Side-chain edits in a minibinder against EACC1

The target is the effector-associated constant component EACC1 from Pseudonardiaceae.

Target sequence: MDIAVSVNDPALQESLLDWLRGDPELRPAVRKRYAAPKPGELGTIADAIMISVGSGGALTVLASAVKAWVQRPRGKHVVVRVSRGDRVAEIDAERVGSEDIEAILDRVFREDESA

Starting minibinder sequence: PTRTERIYATAREFRDLARYIARELGDVAGAIATLNAGAEWAFAERADLDEWRYVDGLMDEVVREMQ

Folding the sequences together gives this model.
């Protein structure tokens, strides 16, 4: 299944991409994907980190890596958006604690009842 | 050619096609689809970290040109 992750700052998103690729279990599952702007909108081309996982173990590794990255100190407001199909969650690093991050990610990653 | 050389050459082909689609056909959505196809191809080839830096760099170059 495919998980999409994006960050509100392009430089921070590239940092997260590098972070995920630094994990040997995640690296073969990770790539970048671009999205075209809608016709007539401001022409910002967005990108996202795409992660393809086949097991609950890989989802646990992904969740731990994202949580660890979010908890690193920064001088900027960080918002991470995570989606899987119709499930979407946002992690605002200035407004959530570590237990909240796990609950947020579990809402997106949970396999049972995802329909 | 080595596996890495094949990945780099194919990535350049995707980059060049995407650039042509954007510039000569004026089709930004088609160009982006082409960049994503190149990234998916490199993913299927199991590109390593250095190879991804090269591939991502080529695709980002076209994105910057379209903005």

All structures and all changes in binding described here are computed predictions, not measurements.

The first mutant carries E13→Q in helix 1 of the binder, where the glutamate has no steady contact with the target. The edit is predicted to be neutral. Glutamine finds no partner either, and the starting design remains the running best.

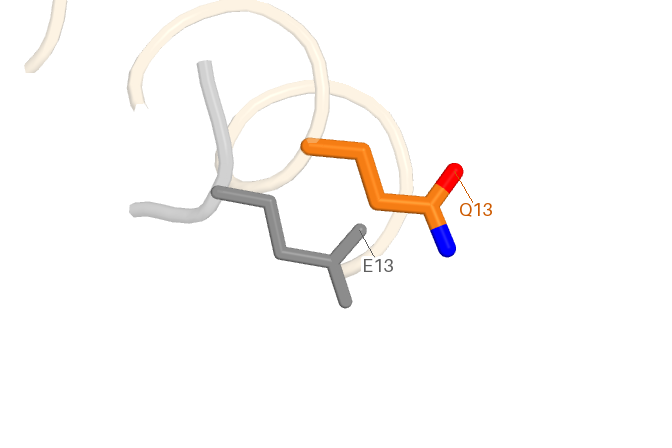
E13→Q, with no target residue near enough to draw; close-ups show the old side chain in gray, the new one in orange and any target residues in blue. Here and below, any dashes link polar atoms that lie close in one sampled model; only those that persist from model to model count as bonds in the text.

Y8→E replaces another helix 1 residue that makes no lasting contact with the target. The calculation is indifferent to it. The new glutamate also stays out of the interface, which probably explains why the added charge matters so little.

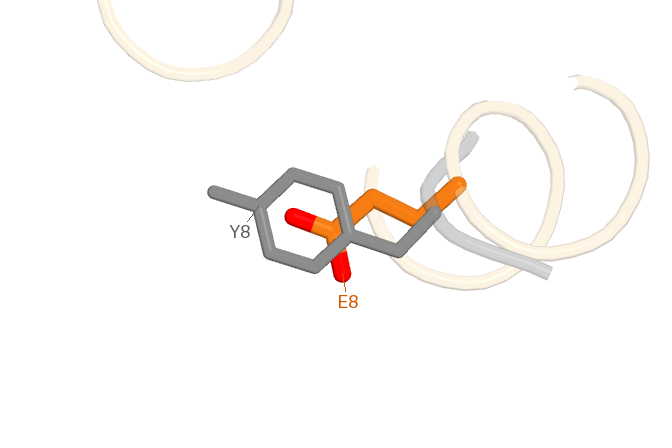
Y8→E, with no target residue close enough to be drawn.

In helix 2, E40→W replaces a glutamate that forms salt bridges with target R31 and R33. This mutant is strongly disfavored by the calculation. Tryptophan only grazes R31, and its bulky, uncharged ring appears to be a poor substitute for a carboxylate paired with arginines.

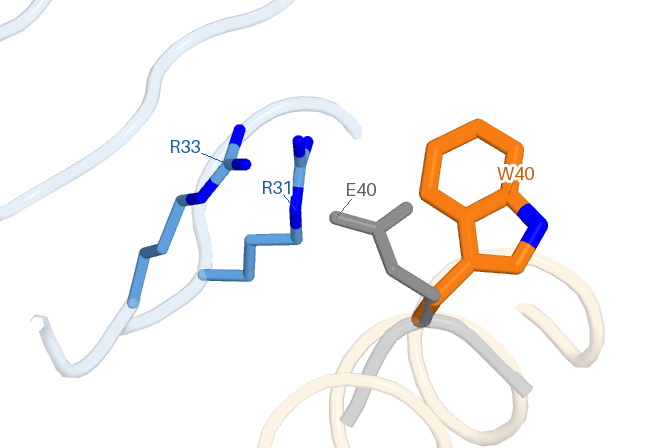
E40→W beside target R31 and R33.

E40→D shortens the same partner of target R31 and R33 by one methylene group. The predicted effect is neutral, and E40 is retained. Aspartate keeps the salt bridges, suggesting that negative charge matters more here than exact reach.

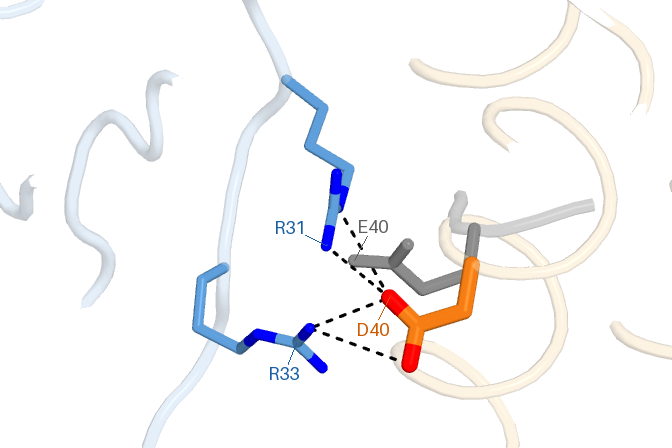
E40→D beside target R31 and R33.

In helix 3, L49→F alters a leucine that rests against target R21. The calculation neither favors nor disfavors the edit, so leucine stays. Phenylalanine lies against the same arginine, and its larger ring seems to offer nothing that leucine does not already supply.

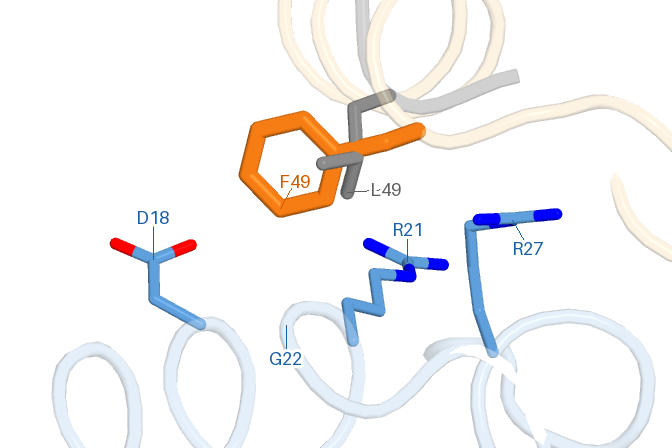
L49→F with target D18, R21, G22 and R27.

N36→H changes a helix 2 asparagine that lies against target R33 and hydrogen-bonds to the backbone of target Y34. It is predicted to be deleterious. Histidine preserves these interactions and adds a hydrogen bond to R33 and packing with Y34, so its own contacts do not explain the result. Elsewhere, binder D60 loses its backbone hydrogen bond with Y34, which may mean that the larger ring shifts the fit of the binder.

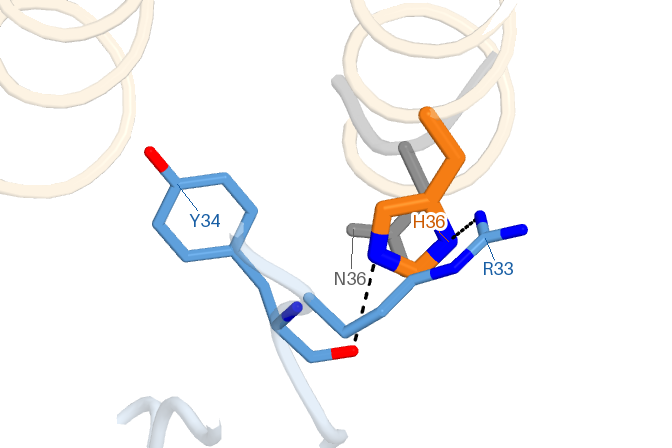
N36→H with target R33 and Y34.

Back in helix 1, T4→R replaces a threonine with no stable target contact. The outcome is predicted to be neutral, and the arginine likewise engages nothing. This mutant also loses the backbone hydrogen bond between binder D60 and target Y34, so that loss alone is unlikely to account for the histidine result.

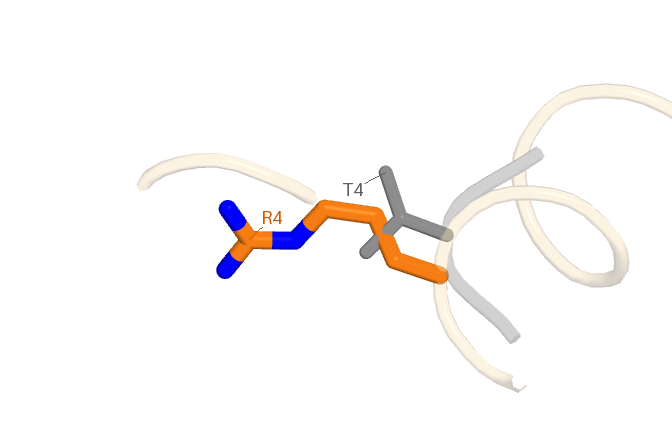
T4→R, with no target residue within drawing range.

F43→D edits a helix 2 phenylalanine that covers target P28, A29, V30 and R31. The calculation strongly disfavors it. Aspartate merely brushes P28 and A29, and binder E40 loses its salt bridge to R31. A short, charged group probably cannot cover this largely nonpolar patch, even with an arginine nearby.

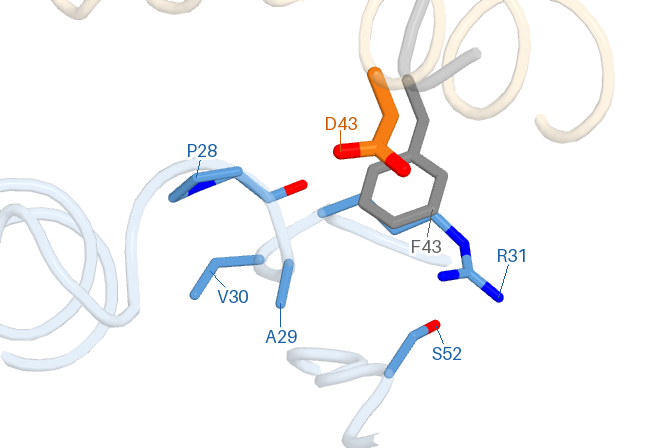
F43→D with target P28, A29, V30, R31 and S52.

E40→S puts a small hydroxyl side chain in place of the glutamate paired with target R31 and R33. The edit is predicted to be deleterious. Serine makes only marginal contact with R31 and cannot form salt bridges. Together, the edits at this position suggest that losing the charge is costly, and that adding bulk at the same time costs more.

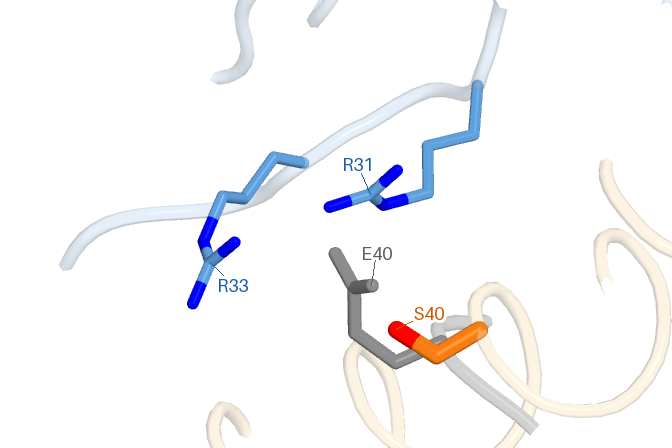
E40→S beside target R31 and R33.

F43→M exchanges the ring lying over target P28, A29, V30 and R31 for a flexible thioether chain. This edit is predicted to be beneficial, and the mutant becomes the running best. Methionine covers the same residues, while binder A39 gains contact with target R31 and binder Q67 with target T44. Unlike aspartate, it keeps the site hydrophobic, and its flexibility may let the binder settle more closely than the ring allows.

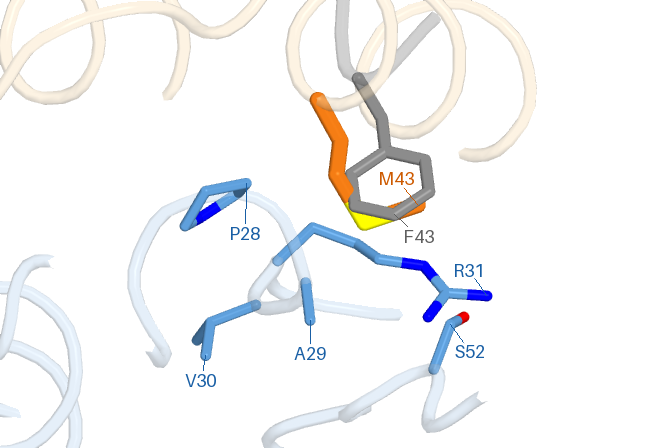
F43→M with target P28, A29, V30, R31 and S52.

With M43 carried forward, N36→M replaces the asparagine that touches target R33 and bonds to the backbone of target Y34. The mutant is predicted to be strongly deleterious. Methionine lies against R33 and Y34 without making the hydrogen bond, and binder I32, A39 and M43 lose contact with target A35, R31 and V30, respectively. Nonpolar contact apparently cannot replace a polar link that helps position helix 2.

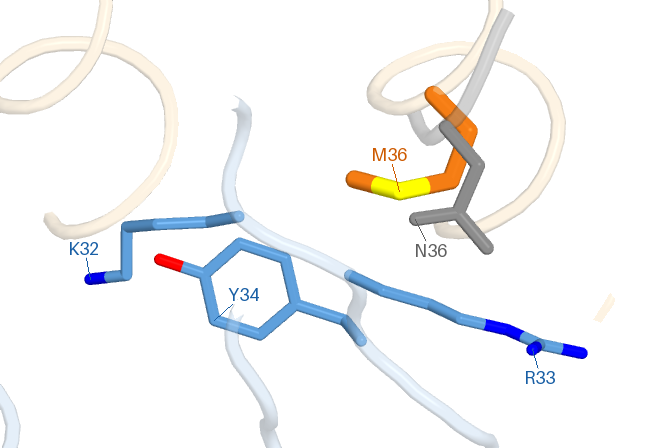
N36→M with target K32, R33 and Y34.

W52→G removes the helix 3 indole that sits against target R21 and R31. The calculation disfavors the change. Glycine scarcely reaches R21, and a new salt bridge between binder R53 and target D18 does not make up the difference. Lost packing is the likely cause, perhaps compounded by the low helix propensity of glycine.

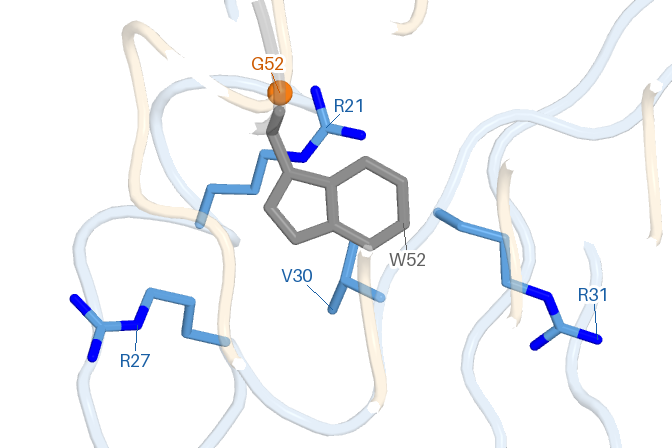
W52→G with target R21, R27, V30 and R31.

N36→Q lengthens the amide side chain that contacts target R33 and the backbone of target Y34. It is strongly disfavored by the calculation. Glutamine still touches R33 but loses the hydrogen bond, presumably because the extra methylene misplaces the amide. Histidine, which keeps that bond, carries a smaller predicted penalty than glutamine or methionine, pointing to a need for both the bond and a compact side chain.

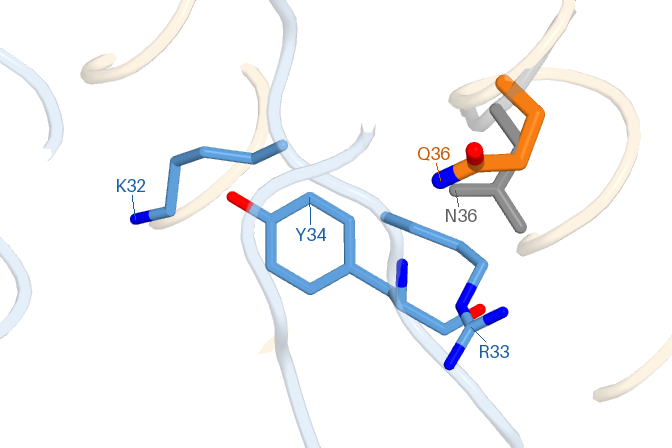
N36→Q with target K32, R33 and Y34.

A39→L enlarges a helix 2 alanine whose contact is with target R31. The calculation favors this mutant, which becomes the running best with L39 and M43 together. Leucine reaches target K32 and Y34 as well as R31, and binder L35 now meets Y34 too. The larger hydrophobic side chain probably fills space that alanine leaves open along the target strand.

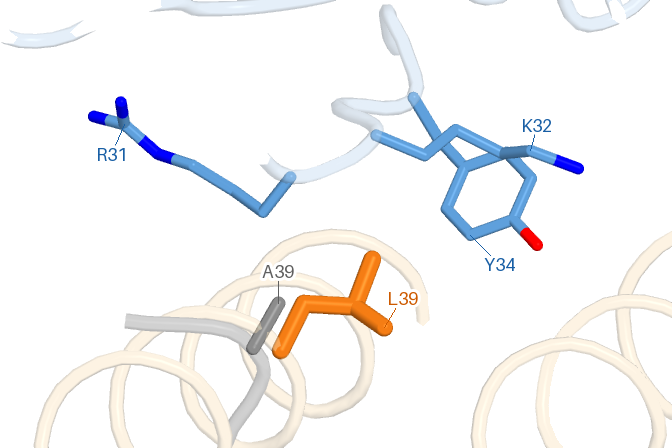
A39→L with target R31, K32 and Y34.

On this background, W52→Q substitutes an amide for the indole lying against target R21 and R31. The predicted effect is deleterious. Glutamine touches R21 and hydrogen-bonds to it, but neither it nor binder L39 contacts R31. As with glycine, binder R53 pairs with target D18 without offsetting the loss, which suggests that position 52 needs a surface broad enough to span the arginines.

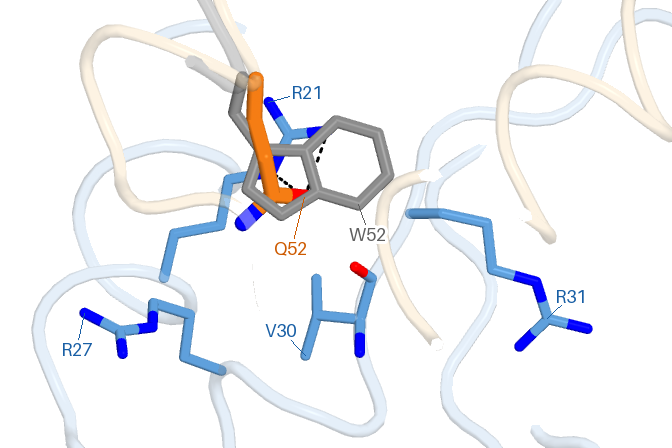
W52→Q with target R21, R27, V30 and R31.

D56→Y replaces the helix 3 aspartate that forms a salt bridge with target R21. The edit is predicted to be strongly deleterious. The calculation cannot place this mutant reliably on the target, so no new contacts can be assigned. Loss of the charge pair and crowding by the ring are both plausible causes, and this mutant does not separate them.

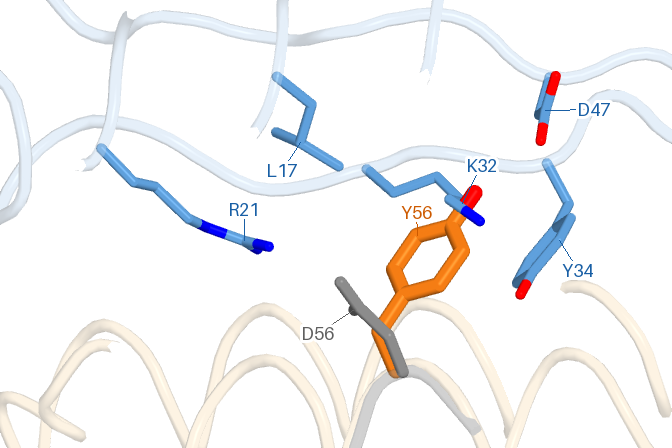
D56→Y, superimposed on the pose of the running best, with target L17, R21, K32, Y34 and D47.

The best design overall is A39→L + F43→M. The calculation strongly favors it over the starting design and models its interface with confidence.

Final sequence: PTRTERIYATAREFRDLARYIARELGDVAGAIATLNAGLEWAMAERADLDEWRYVDGLMDEVVREMQ

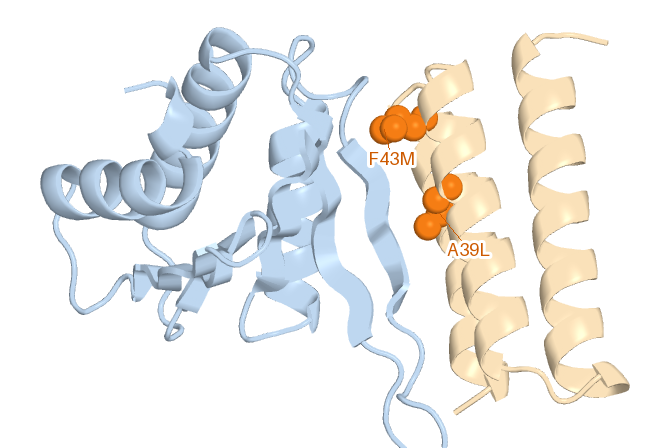
The final complex, with the target in pale blue, the binder in pale orange and the side chains changed by A39→L + F43→M as orange spheres.

The predictions favor a binder that sets helices 2 and 3 against the target segment from P28 to A36 and the neighboring R21. On binder helix 2, they favor asparagine at position 36 for its bond to the target Y34 backbone, and either glutamate or aspartate at 40 to pair with target R31 and R33. The predicted gains come from hydrophobic fit around these polar anchors, with leucine preferred to alanine at 39 and methionine to phenylalanine at 43.

On binder helix 3, they favor tryptophan at 52 across target R21 and R31, and aspartate over tyrosine at 56 opposite R21, while 49 accepts leucine or phenylalanine. Binder I32, L35, M59, V63 and M66 form a nonpolar surface around target Y34 and I45, and binder D60 pairs with target K32, although no mutant tests these positions. The edits tried in helix 1 make no predicted difference. The changes to avoid, by these calculations, are enlarging the side chain at 36, removing the charge at 40, placing a short acid at 43, shrinking the side chain at 52 and trading the acid at 56 for a bulky ring.